# Side-chain swaps in a minibinder against a bacterial putative pterin-4-alpha-carbinolamine dehydratase

The binder covered a largely nonpolar surface of this putative dehydratase, formed by a helical stretch and a neighbouring strand. Aromatic side chains and methionines filled the middle, with polar and charged groups around the rim. The starting design, an 85-residue minibinder, met this surface mainly through its first two helices.

Target sequence: MVDILEKNRLPIELEQLNGWVLSSDGRSINKSFKFKDFSEAFAFMMRIALLAESHNHHPEWFNVYNRVDICLTTHAAEGVTIKDLTLAKLIEDLLK

Starting design: SEEEEEEELIARYANANLRLFKQFIRQFEGLSDEEREEILADALSKTFKDFGNQKLARRLRKLLPKLFRKVFREADEEEEEEEED

Modelled complex:
Amino acid sequence: MVDILEKNRLPIELEQLNGWVLSSDGRSINKSFKFKDFSEAFAFMMRIALLAESHNHHPEWFNVYNRVDICLTTHAAEGVTIKDLTLAKLIEDLLK
Amino acid sequence: SEEEEEEELIARYANANLRLFKQFIRQFEGLSDEEREEILADALSKTFKDFGNQKLARRLRKLLPKLFRKVFREADEEEEEEEED
């Protein structure tokens, strides 16, 4: 059973996502988002919380004022899976 | 059982937002009640503006402010009790 994306497939998938970066240990994908103020950052996180619940896949994240750092990983797989890429795409769709 | 599925979704989404709110409650420290309400209103508007299920969105927009205020009220009461000691 293989839940982790093949290493040669992951760079291809990441090129289709604007600004998402693989961690140095290869176990997560990460992106930082900046907004006008805390209100917009908080609204962004509220929308993601709904996406995460509806898809049963939740990010690790950090927020300081107008910045939201998002880290996606699949703990059970100890790495990046299609669940992480799917959520990253859904998050990007919020900004369009 | 469409009604049961809708109630389950409402509970799941409300709890997800409540967990988010509790996780980041420290970001609201030092803000007035008016500032907190403005942030919540803006966040709700943005969150549900393009929400596909409008019936669900209306129910959540009505429920979440009540939960939000309750969490702040409870946090403020806990701080007052600690200061009295």
């Amino acid at each position: 059973m293989v839940d982790i994306l093949e290493k040669n497939r992951l760079p291809i998938e990441l090129e289709q996502l604007n600004g998402w970066v693989l961690s140095s240990d290869g176990r997560s994908i990460n992106k930082s988002f900046k907004f006008k103020d805390f209100s917009e950052a908080f609204a962004f996180m509220m929308r993601i919380a709904l996406l995460a619940e509806s898809h049963n896949h939740h990010p690790e994240w950090f927020n300081v004022y107008n910045r939201v750092d998002i880290c996606l990983t699949t703990h059970a797989a100890e790495g990046v899976t299609i669940k992480d890429l799917t959520l990253a795409k859904l998050i990007e769709d919020l900004l369009k | 059982s469409e009604e049961e599925e809708e109630e389950e979704l409402i509970a799941r989404y409300a709890n997800a937002n409540l967990r988010l709110f509790k996780q980041f409650i420290r970001q609201f420290e030092g803000l007035s009640d008016e500032e907190r309400e403005e942030i919540l209103a803006d966040a709700l508007s943005k969150t549900f503006k393009d929400f596909g299920n409008q019936k669900l969105a209306r129910r959540l927009r009505k429920l979440l402010p009540k939960l939000f205020r309750k969490v702040f009220r409870e946090a403020d009461e806990e701080e007052e009790e600690e200061e009295e000691d």

All structures and effects on binding were computed, not measured. Each candidate was built on, and compared with, the best design so far, called the parent. Swaps always refer to the binder, and the residues they contacted belong to the target.

## The central patch and the second helix

The first candidate combined L20H, I25A and A43S. Binder Leu20 had rested on target Phe42, Met45, Met46 and Trp61, binder Ala43 had touched target Phe42 and Ala43, and Ile25 had no stable contact. The predicted effect was much weaker binding. No reliable pose emerged. A polar histidine may have suited the greasy patch poorly, though it was not tested alone.

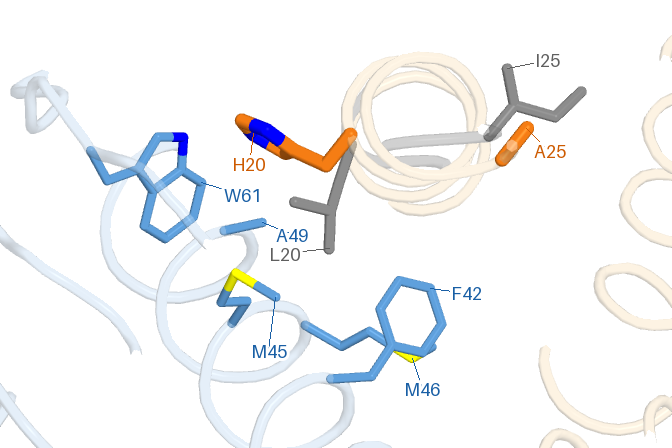
L20H and I25A near target Phe42, Met45, Met46 and Trp61, with old side chains gray, new ones orange and target residues blue. In every panel, a dashed line is a polar contact in that particular model; the discussion ignores those that don't recur across predictions.

D42L, L44N and K46Y altered the second helix, where Asp42 had hydrogen-bonded to target Ser39, Leu44 had grazed Met46, and Lys46 had paired with Glu40 and touched Ala43. The swaps were predicted to weaken binding greatly. The complex could not be modelled confidently, leaving the cause unclear.

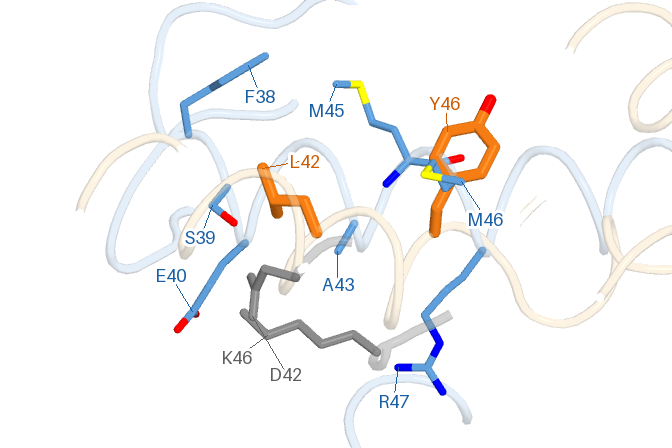
K46Y and D42L overlaid on the parent's pose, near target Ser39, Glu40 and Ala43.

Next came E29P, T47V and P65M. Only Thr47 had made steady contacts, with target Arg47 and Leu50. Relative to the parent, the set was likely detrimental. Val47 lay against Ala43, Met46 and Arg47 instead. Binder Phe21 and Phe24 gained packing, but Arg12 lost its polar bonds to target Glu53, suggesting an unfavorable shift in the fit.

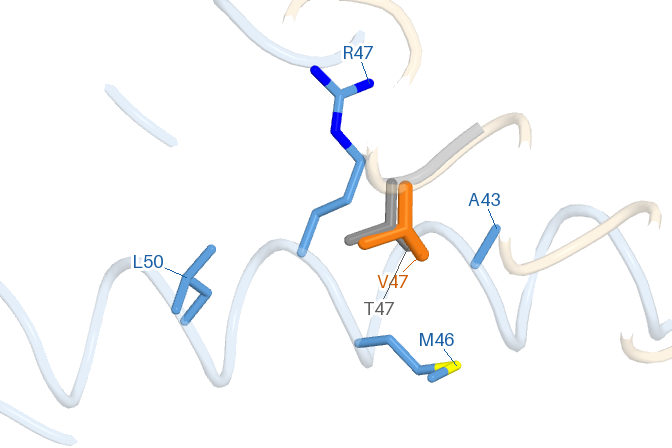
T47V beside target Ala43, Met46, Arg47 and Leu50.

## The rim and the flanks of Met46

Y13A and R19Y replaced a tyrosine lying across target Leu50, Glu53 and Ser54 and an arginine salt-bridged to Glu53. The pair was likely a setback. Ala13 hardly reached the target and Tyr19 found no lasting partner, so reduced coverage of this rim was a plausible cause.

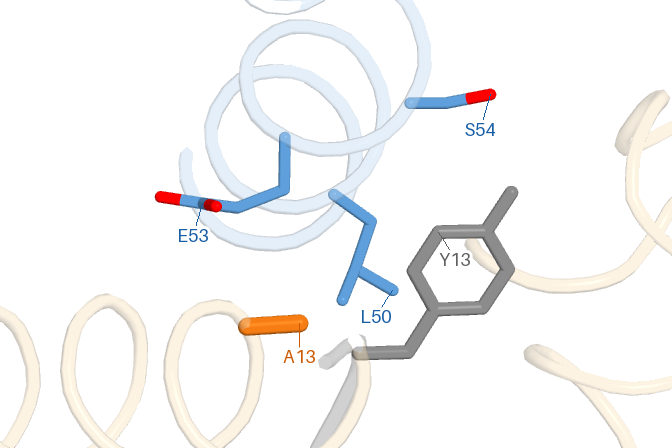
Y13A beside target Leu50, Glu53 and Ser54.

R19Y was then paired with Q27S. Besides the Arg19 salt bridge, this affected Gln27, which had touched target Phe38 and hydrogen-bonded to the Asn63 backbone. The expected effect was weaker binding. The pose was uncertain, perhaps because two polar links were removed with nothing to compensate.

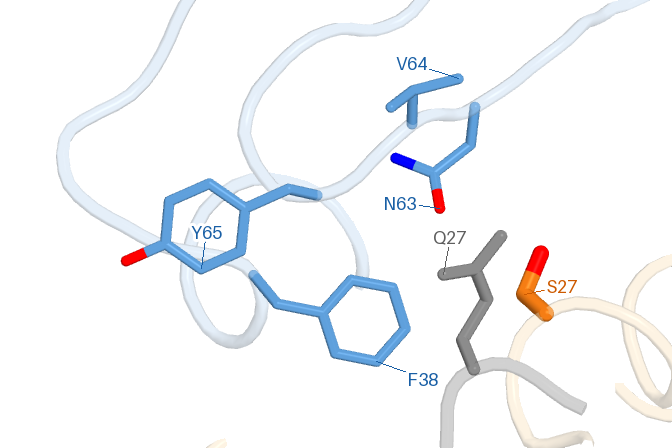
Q27S near target Phe38 and Asn63.

L44F and L64F enlarged two leucines that had only brushed target Met46. They were predicted to weaken binding. Phe44 packed against Met46 while Phe64 stayed marginal, and binder Tyr13 and Ala43 lost contact with target Ser54 and Phe42, respectively. The added bulk may have displaced the helices.

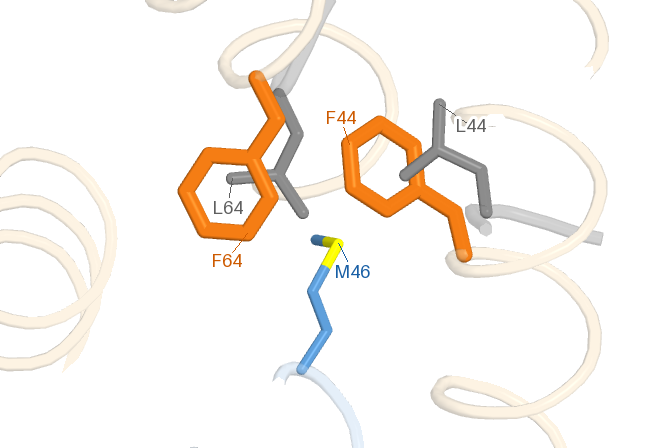
L44F and L64F around target Met46.

E7Q changed a residue with no regular contact, and R12L replaced an arginine that had held target Glu53 through packing, a salt bridge and a backbone hydrogen bond. The pair was predicted to be neutral for binding. Leu12 kept only the packing, suggesting that those polar bonds were dispensable here, as exposed ones competing with water often are.

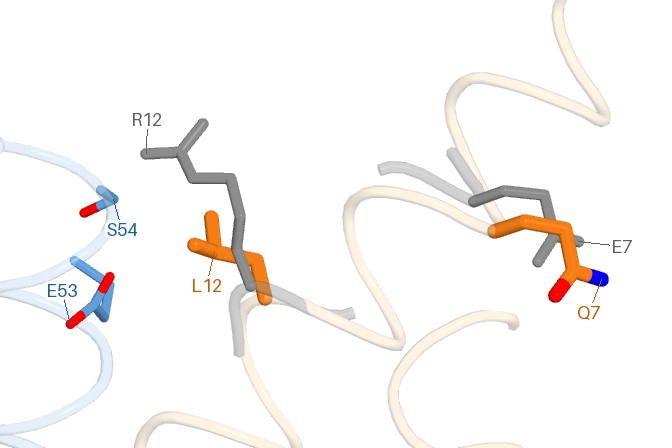
R12L and E7Q near target Glu53 and Ser54.

Another candidate joined R12L, Y13A and Q27S, replacing two residues at target Glu53 and the glutamine at Phe38 and Asn63. It was likely a major setback. No dependable pose was found, possibly because both ends of the first helix's footprint were loosened together.

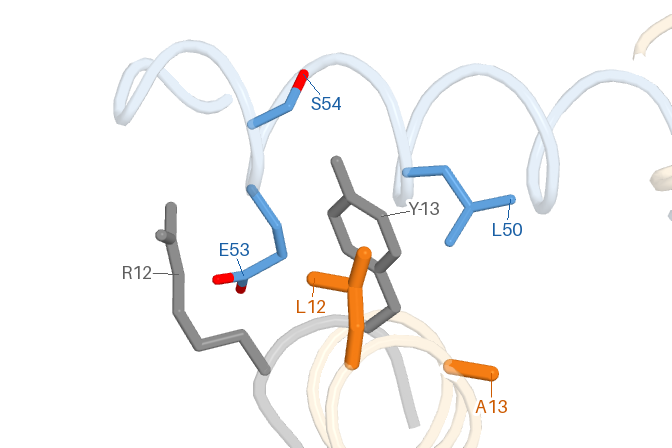
Y13A and R12L near target Leu50, Glu53 and Ser54.

## From Phe38 to Leu50

I39Y and K46F put aromatic rings in place of Ile39, which had touched target Phe38 and Ser39, and Lys46, the partner of Glu40. The computed effect was far weaker binding. Crowding was conceivable, but without a trustworthy pose it remained a guess.

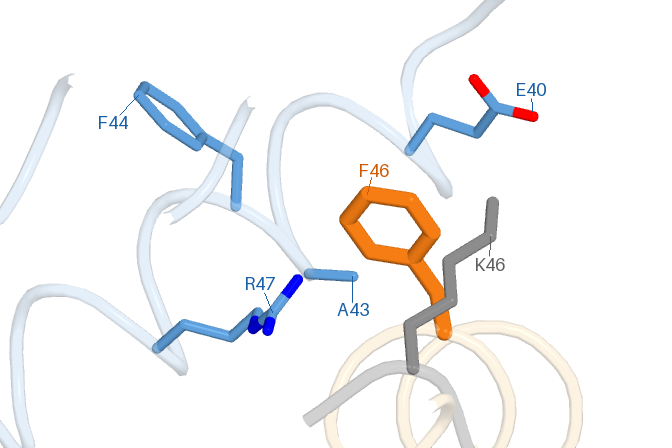
K46F near target Glu40, Ala43, Phe44 and Arg47.

N17V was combined with R19Y and Q27S. Asn17 had lain against target Met46, Arg19 against Glu53, and Gln27 against Phe38 and Asn63. The swaps were predicted to improve binding, and this candidate became the parent. Val17 reached both Met46 and Leu50, Ser27 retained Phe38, and Tyr19 had no steady contact. Because R19Y and Q27S had fared worse as a pair, the gain pointed to N17V. Valine probably matched these nonpolar neighbours better than an amide, which is costly to bury.

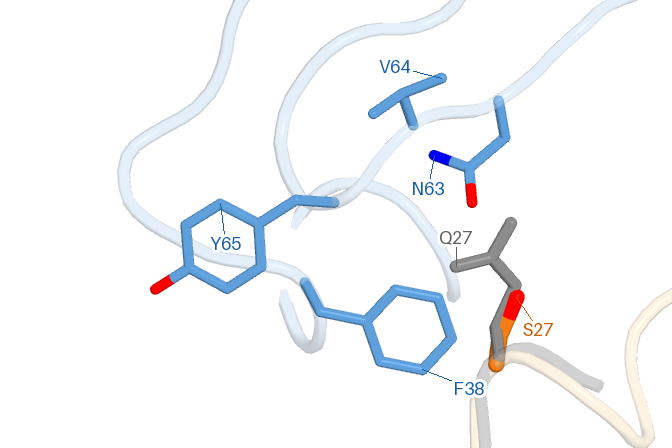
Q27S beside target Phe38 and Asn63.

R12L, Q23E and T47V followed. Arg12 had bonded to target Glu53, Gln23 had hydrogen-bonded to Trp61, and Thr47 had touched Met46, Arg47 and Leu50. The combination was likely highly detrimental relative to the new parent. Leu12 kept only its packing, Glu23 scarcely met Trp61, and both Val47 and Val17 were out of contact with Leu50. As with the earlier T47V candidate, Tyr13 also left Glu53, hinting that valine at 47 disturbed this end of the site.

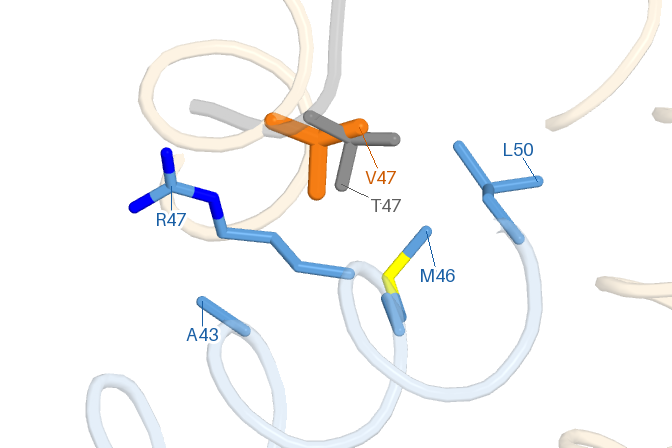
T47V among target Ala43, Met46, Arg47 and Leu50.

Y13I and S27E replaced the tyrosine over target Leu50, Glu53 and Ser54 and the serine on Phe38. They were likely a large setback. Ile13 no longer reached Ser54, and binder Val17 lost Leu50. Isoleucine may have covered too little surface, while Glu27 placed a charge against the Phe38 ring.

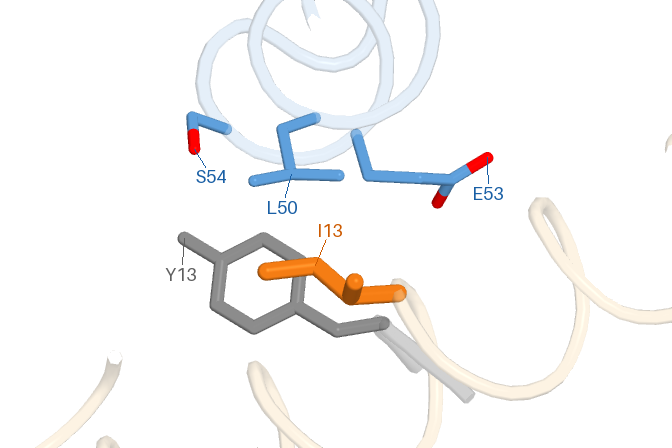
Y13I beside target Leu50, Glu53 and Ser54.

V17D and S27Q changed the valine on target Met46 and Leu50 and restored the original glutamine at Phe38. The expected effect was much weaker binding. Gln27 regained its bond to the Asn63 backbone, but Asp17 made no stable contact. A carboxylate was probably a poor match for that nonpolar surface.

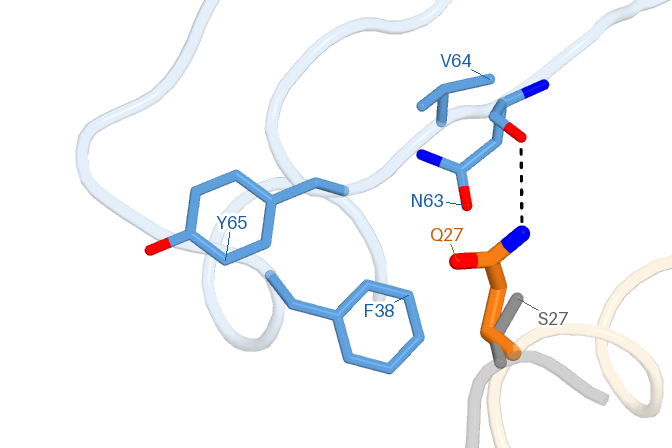
S27Q beside target Phe38 and Asn63.

## Around Phe42 and Met46

A43G and L44E replaced an alanine touching target Phe42, Ala43 and Met46 and a leucine now packed on Met46. They were predicted to weaken binding sharply. No convincing pose resulted. Glycine could have destabilized the helix, and glutamate would have brought charge to a nonpolar contact.

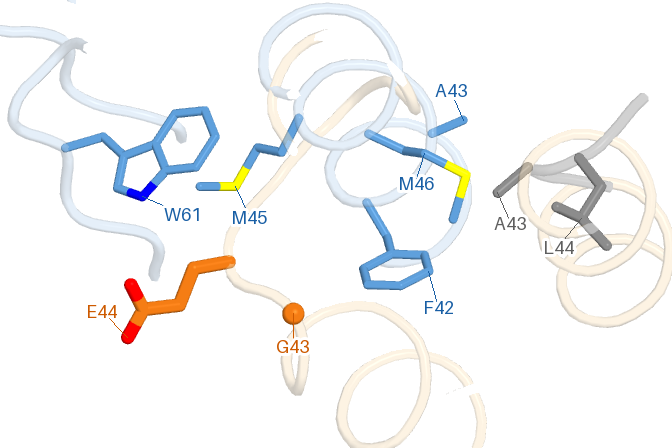
A43G and L44E overlaid on the parent's pose, near target Phe42, Ala43 and Met46.

L20Y altered the leucine on the central patch, and D33E a residue with no consistent contact. Compared with the parent, the pair was likely detrimental. Tyr20 touched target Ala49 and Trp61 but gave up Phe42, Met45 and Met46, suggesting that the ring did not fit where leucine had.

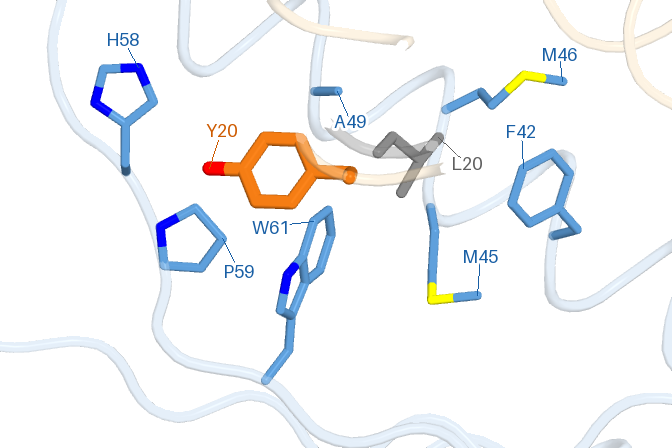
L20Y among target Phe42, Met45, Met46, Ala49 and Trp61.

V17A, L20F and F28Y changed the valine on target Met46 and Leu50, the central leucine, and a phenylalanine lying on Phe38 and Phe42. This was likely a severe setback. The pose was unreliable, and any of the three could have upset the close nonpolar fit.

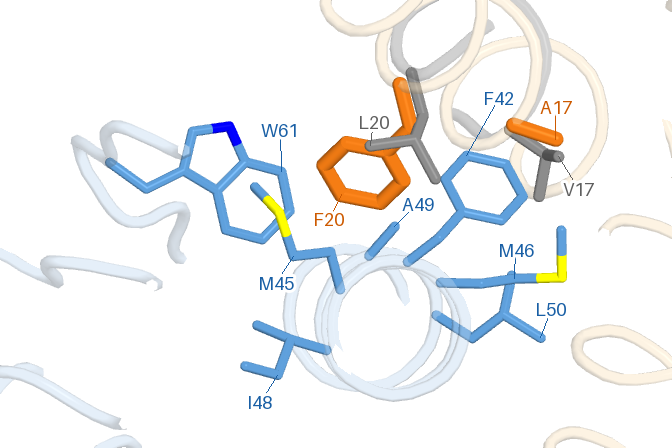
L20F and V17A overlaid on the parent's pose, near target Phe42, Met46, Leu50 and Trp61.

## Contacts along the second helix

I39V and A43S replaced an isoleucine on target Phe38, Ser39 and Phe42 and the alanine on Phe42, Ala43 and Met46. The predicted effect was stronger binding, and both were carried forward. Val39 kept Phe38 and Ser39, while Ser43 hydrogen-bonded to the side chain and backbone of Ser39. A small hydroxyl with nearby partners plausibly helped, although neither swap was isolated. The first candidate had also carried A43S, so its poor prediction may have stemmed from the accompanying swaps.

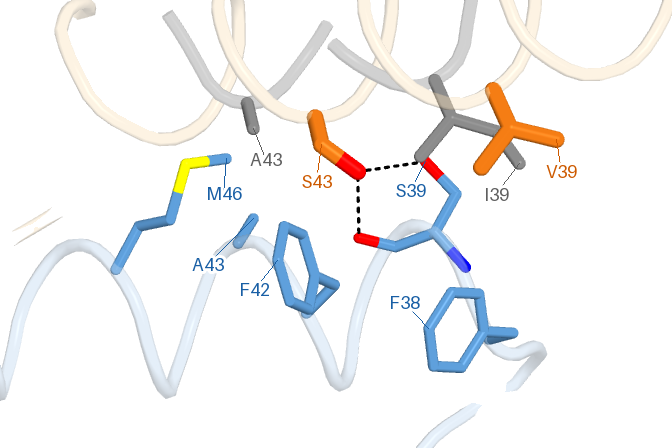
A43S and I39V beside target Phe38, Ser39, Phe42 and Ala43.

K46L and K66P removed two lysines. Lys46 had touched target Glu40 and Ala43 and formed a salt bridge with the former, whereas Lys66 had no steady contact. The pair was predicted to improve binding and gave the next parent. Leu46 kept the packing without the salt bridge, binder Phe24 gained target Phe62, and Asp42 lost its bond to Ser39. Leucine may have fitted better than the aromatic rings tried earlier, but the proline could also have contributed by reshaping the third helix.

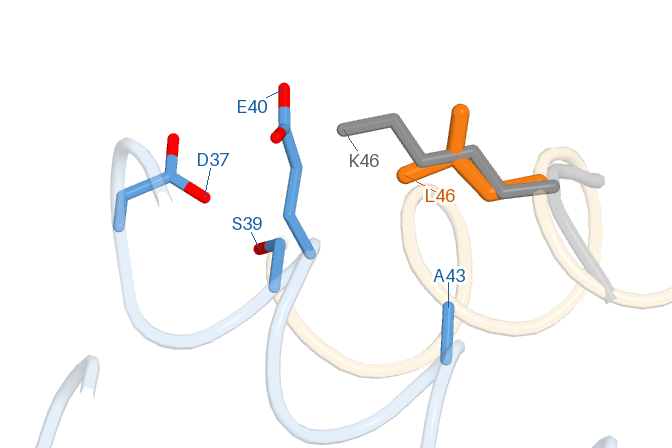
K46L near target Ser39, Glu40 and Ala43.

L44V and F51I shortened the residues lying on target Met46 and Leu50, respectively. They were likely detrimental relative to the parent. Both new side chains only skimmed their partners, and binder Phe24 lost target Phe62, consistent with too little reach.

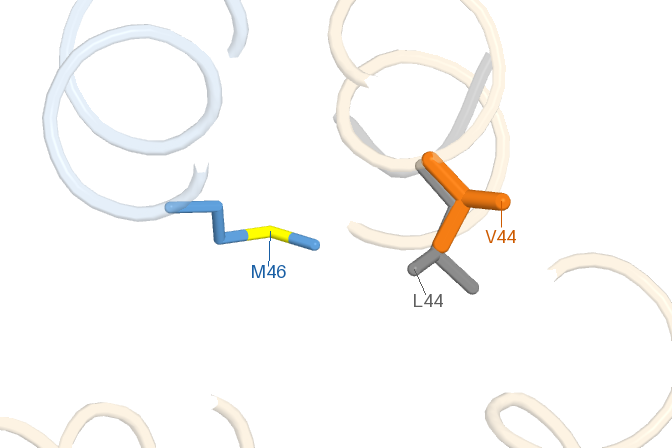
L44V beside target Met46.

## The resulting interface

The best design was the candidate that added K46L and K66P to N17V, R19Y, Q27S, I39V and A43S. Its interface was modelled with confidence, and its predicted binding was far better than that of the starting design.

Final design: SEEEEEEELIARYANAVLYLFKQFIRSFEGLSDEEREEVLADSLSLTFKDFGNQKLARRLRKLLPPLFRKVFREADEEEEEEEED

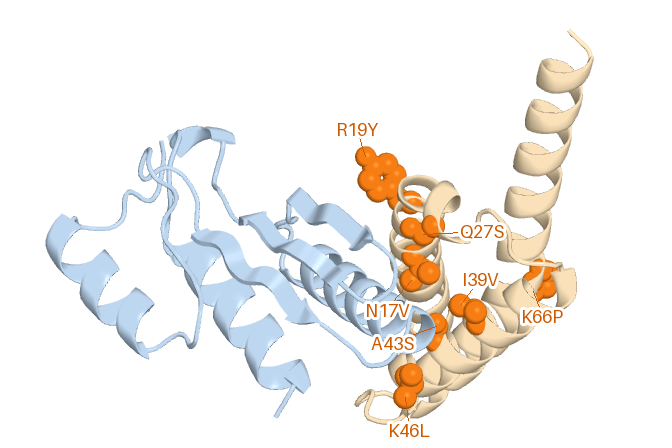
The final complex, with the target pale blue, the binder pale orange and side chains that differ from the start as orange spheres.

The predictions favored close nonpolar coverage of target Phe42, Met45, Met46, Leu50 and Trp61, using valine at binder position 17 and leucines at 20 and 44. Tyr13 and Phe51 covered the Leu50 end, supported by Thr47, while Phe21, Phe24 and Phe28 lay over the target's aromatic end. Near target Ser39 and Glu40, the favored combination was a compact valine at 39, a hydrogen-bonding serine at 43 and leucine at 46. The salt bridges from binder positions 12, 19 and 46 each appeared expendable in a suitable context.

Most swaps were tested in groups, so the cautions are tentative. The predictions disfavored designs with charge at 17 or 44, rings at 20, 39, 44 or 46, glycine at 43, valine at 47, or shorter side chains at 13, 44 and 51.